# A nanobody against a mudskipper fibronectin type-III domain

The target was a fibronectin type-III domain-containing protein from the mudskipper Periophthalmus magnuspinnatus, and the sequence may cover just one domain. The site lay along its beta strands and neighbouring loops.

Target sequence: MIHNLTVTGVSTSSMNLSWTKPAGHSSFYTVHWTDGHEPMTETVTETFTGITNLTAGVEYNITVTAVAGDHETKGGGESIAQYTSKYNMQ

Starting nanobody: DVQLVESGGGLVQPGGSLRLSCAYSGSISGIRLLDWYRQAPGKERELVAGIIIIYRTGADSTNYADSVKGRFTISRDSAKNTVYLQMNSLKPEDTAVYYCNAKRLVRIDLYNYWGQGTQVTVSS

Predicted complex (target, then binder):
């Protein structure tokens, strides 16, 4: 499974993520995020990514799962929750 | 709900070349992987080459089995919904049934779709 899934940056509309690859051979990762509405999913080959077009001041649940070099075997995933920033409109 | 049709297999001498094609159709939105696998008699099916479609960057990522690197090239033509495997410098060890595979990503699950396979025989 992946390790140390971390939010490395947050804005009103985006988040940056990083993680450590699992033991063994990984070919790519799936990244899934949702605020409770329609979930979004993407594939990446690096151990980091940015997710965009997020709603400000909202909590997102994020899951990253590794897929092995055979493109069939899924490793364990890790989940975190993170709020986007709010607009400063005072 | 995804259909895959391979073509281009055949008999070829060692050192020869073949180009495999795989036309995909149906519910093709959401496809994130287009792969070629092969299975030789008495062996397990193995991934030969794959395309990972990365919509965020618009750039595809390709990968190859070590045994075919430098000899095989995977590519796609998205306008024709077709993935290709150019096989050069063929060896008897490349003899196998070659399968086209597509994977659709729905939430965190990858759903597999397979073609019928096309035979490649490398023999003198």

Numbering runs sequentially along each chain, not by an antibody scheme. All structures and binding effects here were predicted by computation, not measured in a laboratory.

At the start, the binder's L33, I52 and L110 gathered around target F28, while its D35 and N63 hydrogen-bonded to target H71. Binder R32 and D109 formed salt bridges with target E42 and K74, respectively. Each round altered the best design so far, the reference, which was replaced only when the prediction improved.

## Round 1: L33->I

Predicted binding strength for the L33->I variant was higher than for the reference. In CDR1, leucine had touched target F28 and H71, whereas isoleucine kept only F28. Elsewhere, binder Y55 settled against target E42, and the salt bridge from binder D109 to target K74 disappeared. These contacts did not clearly explain the gain. I33 was carried forward.

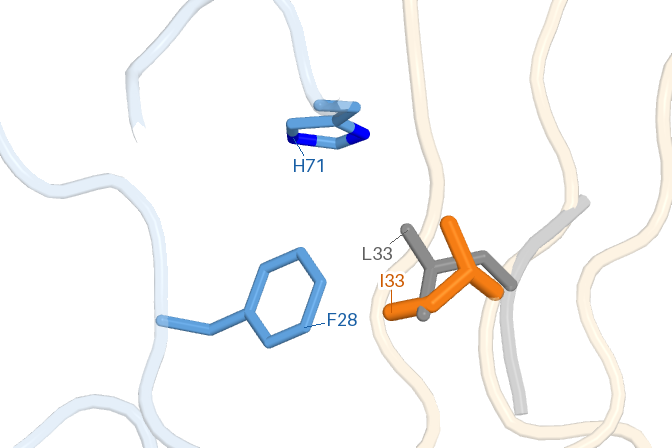
L33->I beside target F28 and H71, with the old side chain gray, the new one orange and target residues blue. These views use one predicted model apiece and draw its polar contacts as dashes; the text goes by what most predictions agree on, which may be fewer bonds.

## Round 2: R32->E

R32->E strongly disfavored binding in the prediction. The CDR1 arginine had paired with target E42 and leaned on T43, and the variant could not be placed reliably. Reversing the charge probably turned an attraction into a repulsion between carboxylates.

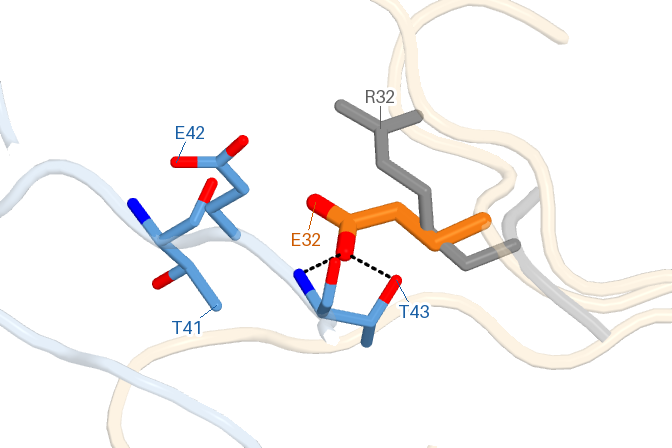
R32->E with target T41, E42 and T43.

## Round 3: D35->H

In the modelled complex, the D35->H variant bound far less favorably than the reference. This CDR1 aspartate had rested against target H71 and hydrogen-bonded to it. With histidine, no dependable binding mode emerged, perhaps because the bulkier ring could not reproduce the geometry of a short carboxylate.

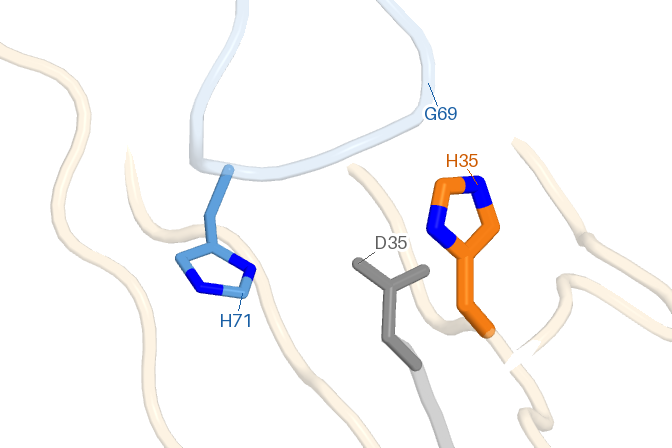
D35->H with target G69 and H71.

## Round 4: D35->Q + I52->K + I108->M

Binding strength for D35->Q + I52->K + I108->M was predicted to be far below the reference. Binder D35 had bonded to target H71, I52 in CDR2 had nestled among target F28, T45 and H71, and I108 in CDR3 had touched target H32. The variant's position was uncertain. Burying a lysine could have been costly, but the three effects were inseparable.

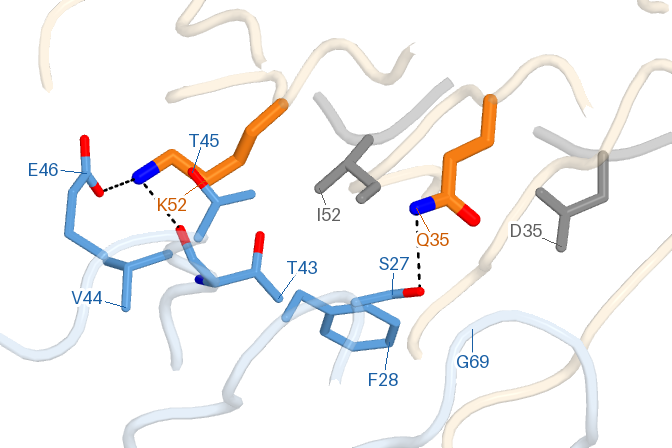
I52->K and D35->Q with target residues including F28, T45 and G69.

## Round 5: D35->Y + Y55->H + R107->L

D35->Y + Y55->H + R107->L weighed heavily against predicted binding. The substitutions replaced the binder residues meeting target H71, E42 and P39, respectively, and left no trustworthy complex. Losing D35 again was a plausible cause, although the other two changes may have contributed.

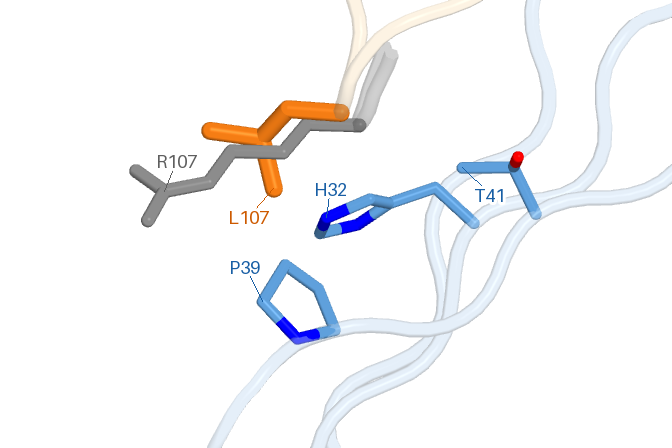
R107->L with target H32, P39 and T41.

## Round 6: I52->L

Modelled against the target, the I52->L variant bound less favorably than the reference. Leucine still reached target F28 and T45 but lost H71, and binder N63 also lost its hydrogen bond to H71. Since these side chains are isomers, the position of the branch seemed to matter, not just hydrophobicity.

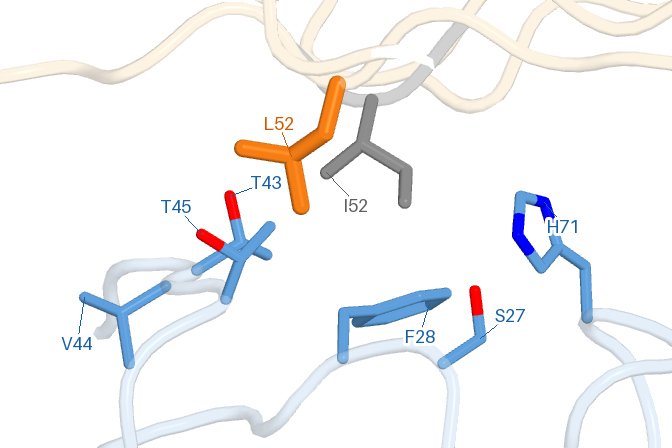
I52->L with target residues including F28, T45 and H71.

## Round 7: G50->S + Y55->V + L110->D

Computed binding strength for G50->S + Y55->V + L110->D fell well short of the reference. Binder G50 had grazed target H71, Y55 had lain against target E42, and L110 in CDR3 against target F28. No convincing arrangement survived. A carboxylate would be a poor partner for a phenyl ring, though that substitution was not isolated.

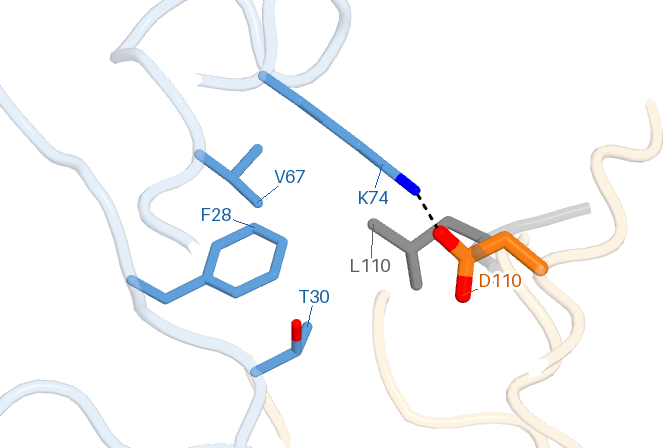
L110->D with target F28, T30, V67 and K74.

## Round 8: I33->L + I54->D + L110->Y

I33->L + I54->D + L110->Y strongly favored binding in the prediction. The restored leucine touched target H71 again, along with F28. In CDR2, I54 had only brushed target T45, whereas aspartate hydrogen-bonded to both its side chain and its backbone. Residue 110 left target F28 and, as tyrosine, lay against target T30 and hydrogen-bonded to T43.

Elsewhere, binder Y37 gained a hydrogen bond to target E72, Y55 paired backbone to backbone with target T43, and S61 met target T45, while I108 left target H32. Polar groups appeared to suit this threonine-rich surface, but no single substitution could take the credit. All three entered the reference.

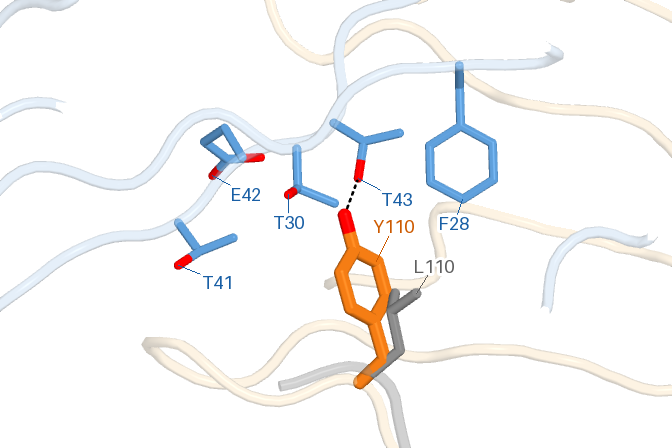
L110->Y with target F28, T30 and T41 to T43, with the old binder laid onto the new pose.

## Round 9: I52->F

In the computed complex, the I52->F variant bound much less favorably than the reference. Isoleucine now sat among target S27, F28, T45 and H71. Phenylalanine gave no reliable placement, suggesting that a rigid ring did not fit this enclosed space.

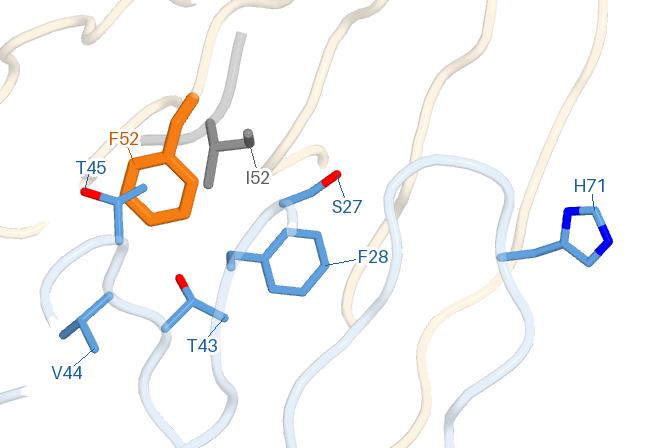
I52->F with target residues including S27, F28, T45 and H71.

## Round 10: I52->M

Predicted binding strength for I52->M was far lower than for the reference. Methionine is flexible and hydrophobic, yet no credible replacement for the isoleucine's contacts emerged. Together with leucine and phenylalanine, it pointed to a need for a compact, beta-branched shape.

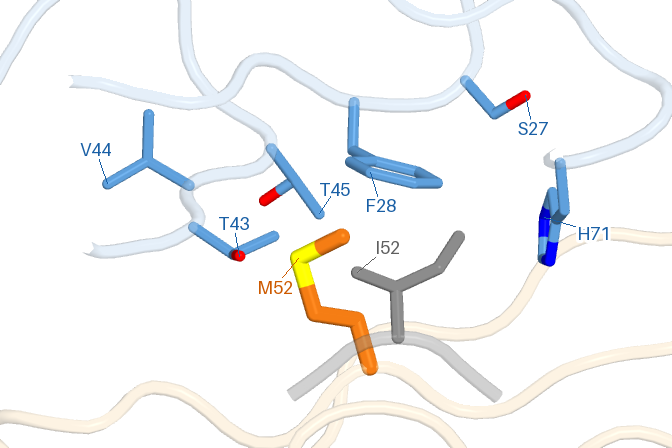
I52->M with target residues including S27, F28, T45 and H71.

## Round 11: L33->F + D35->E + Y110->D

L33->F + D35->E + Y110->D sharply disfavored modelled binding. The first two enlarged binder side chains against target H71, and the third removed the tyrosine serving target T30 and T43. The binding mode became uncertain. Crowding or the lost ring could have been responsible, so this did not show whether glutamate alone could replace D35.

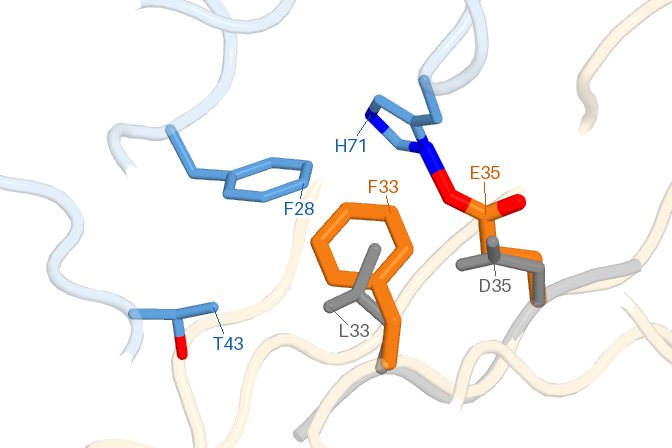
L33->F and D35->E with target F28, T43 and H71.

## Round 12: I53->Q + D54->K + R107->Y

Modelled with the target, I53->Q + D54->K + R107->Y bound far less favorably than the reference, with no secure placement. Binder I53 had only skimmed target T43, and R107 had bonded to target T41 through the backbone. Lysine cannot accept hydrogen bonds from target T45 as D54 could, making it a likely but unproven cause.

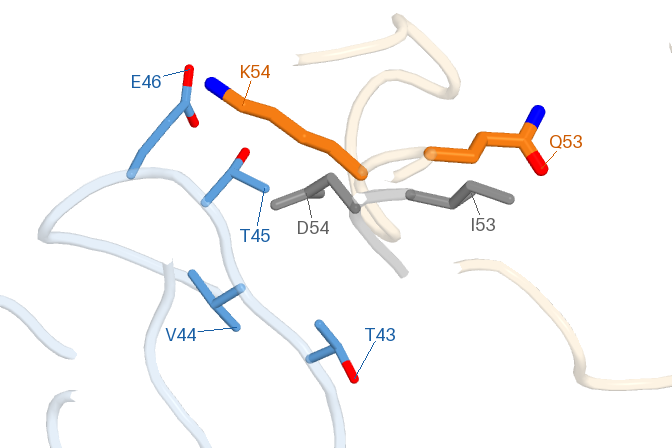
D54->K and I53->Q with target T43 to E46, with the variant laid onto the earlier design's pose.

## Round 13: L33->K

Expected binding strength for L33->K was much lower than for the reference. The leucine's contacts with target F28 and H71 gave way to an ill-defined complex. Both leucine and isoleucine had been accommodated here, so the spot probably wanted a nonpolar side chain and offered little to offset a charge.

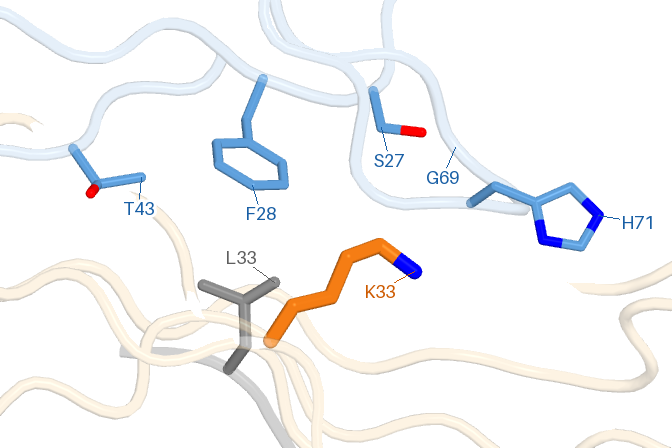
L33->K with target residues including F28 and H71.

## Round 14: I52->D + Y55->S + R107->K

I52->D + Y55->S + R107->K was predicted to disfavor binding markedly, and the variant could not be positioned with confidence. It put a charge in the space beside target F28 and removed the binder tyrosine that had lain along target E42 and V44. R107->K could in principle have preserved the backbone bond to target T41. The first two looked more disruptive, but none was tested alone.

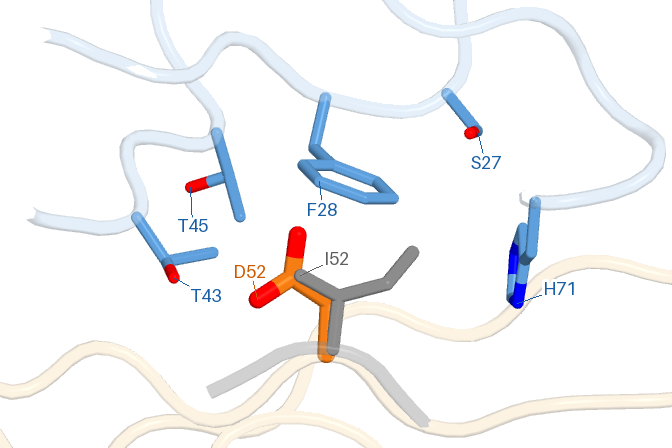
I52->D with target residues including F28, T45 and H71, with the variant laid onto the earlier design's pose.

## Round 15: L105->A

In the modelled complex, the L105->A variant bound less favorably than the reference. The CDR3 leucine had covered target T41 and E42, which alanine scarcely reached. Binder Y110 picked up contact with T41 while I108 lost it. The leucine's bulk apparently filled space that its neighbours could not make up.

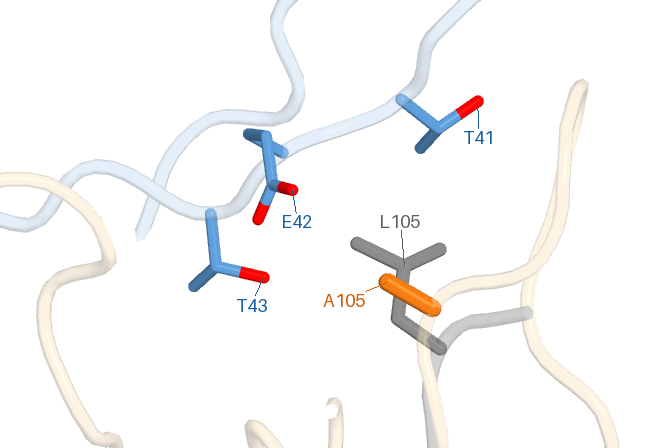
L105->A with target T41, E42 and T43.

## Round 16: R56->Y

Predicted binding strength for R56->Y was higher than for the reference. The CDR2 arginine had touched only target T49, whereas tyrosine spread across target F48, T49 and G50. Binder D54 also gained contact with target V44. A flat ring probably covered this stretch of strand better than a flexible, charged chain. Y56 was carried forward.

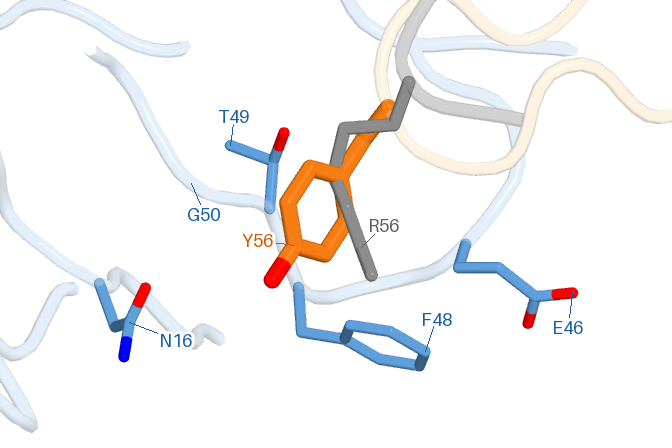
R56->Y with target residues including F48, T49 and G50.

## Round 17: Y56->F

Y56->F had an essentially neutral influence on predicted binding. Phenylalanine kept the contacts with target F48, T49 and G50, and binder D54 added close contact with target T45. The ring therefore seemed to matter more than the hydroxyl. The reference kept Y56.

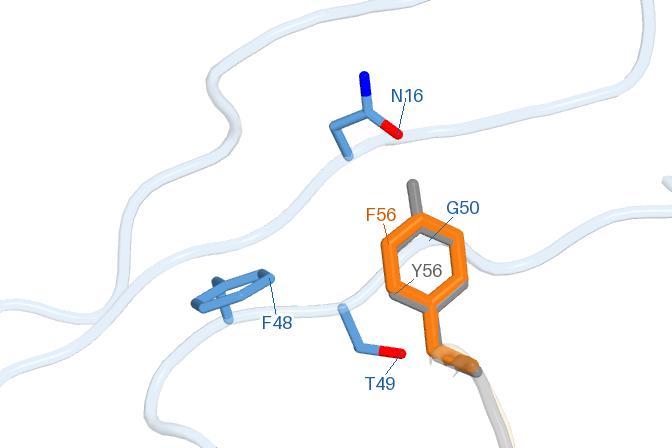
Y56->F with target N16, F48, T49 and G50.

## The best design and what the target wanted

The best design came from round 16 and differed from the start by I54->D + R56->Y + L110->Y. It had a confidently modelled interface and was predicted to bind far better than the starting nanobody.

Final nanobody: DVQLVESGGGLVQPGGSLRLSCAYSGSISGIRLLDWYRQAPGKERELVAGIIIDYYTGADSTNYADSVKGRFTISRDSAKNTVYLQMNSLKPEDTAVYYCNAKRLVRIDYYNYWGQGTQVTVSS

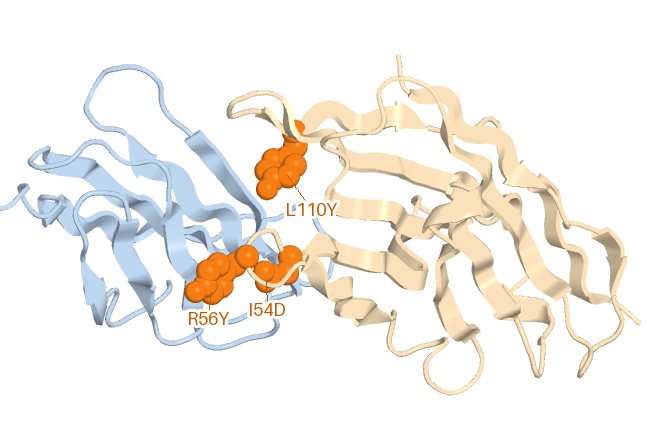
The whole final complex, with the target pale blue, the binder pale orange and side chains differing from the start as orange spheres.

Around target F28 and H71, the predictions favored a close fit: isoleucine at binder position 52, leucine or isoleucine at 33, and aspartate at 35. Framework residues L47, N63 and Y37 supported the contact with the target's G69 to E72 loop.

Along target T41 to T45, they favored a positive charge at binder position 32 opposite E42 and a substantial hydrophobic side chain at 105. Aspartate at 54 and tyrosine at 110 supplied hydrogen bonds to target threonines, although their benefit was seen only in combination. Y55 also lined this stretch but was never varied alone. Over target F48 to G50, an aromatic ring at binder position 56 was preferred, with or without a hydroxyl.

The predictions argued against an acid at binder position 32, lysine at 33, histidine at 35 and trimming 105 to alanine. They also argued against reshaping I52, where even other hydrophobic side chains fared worse.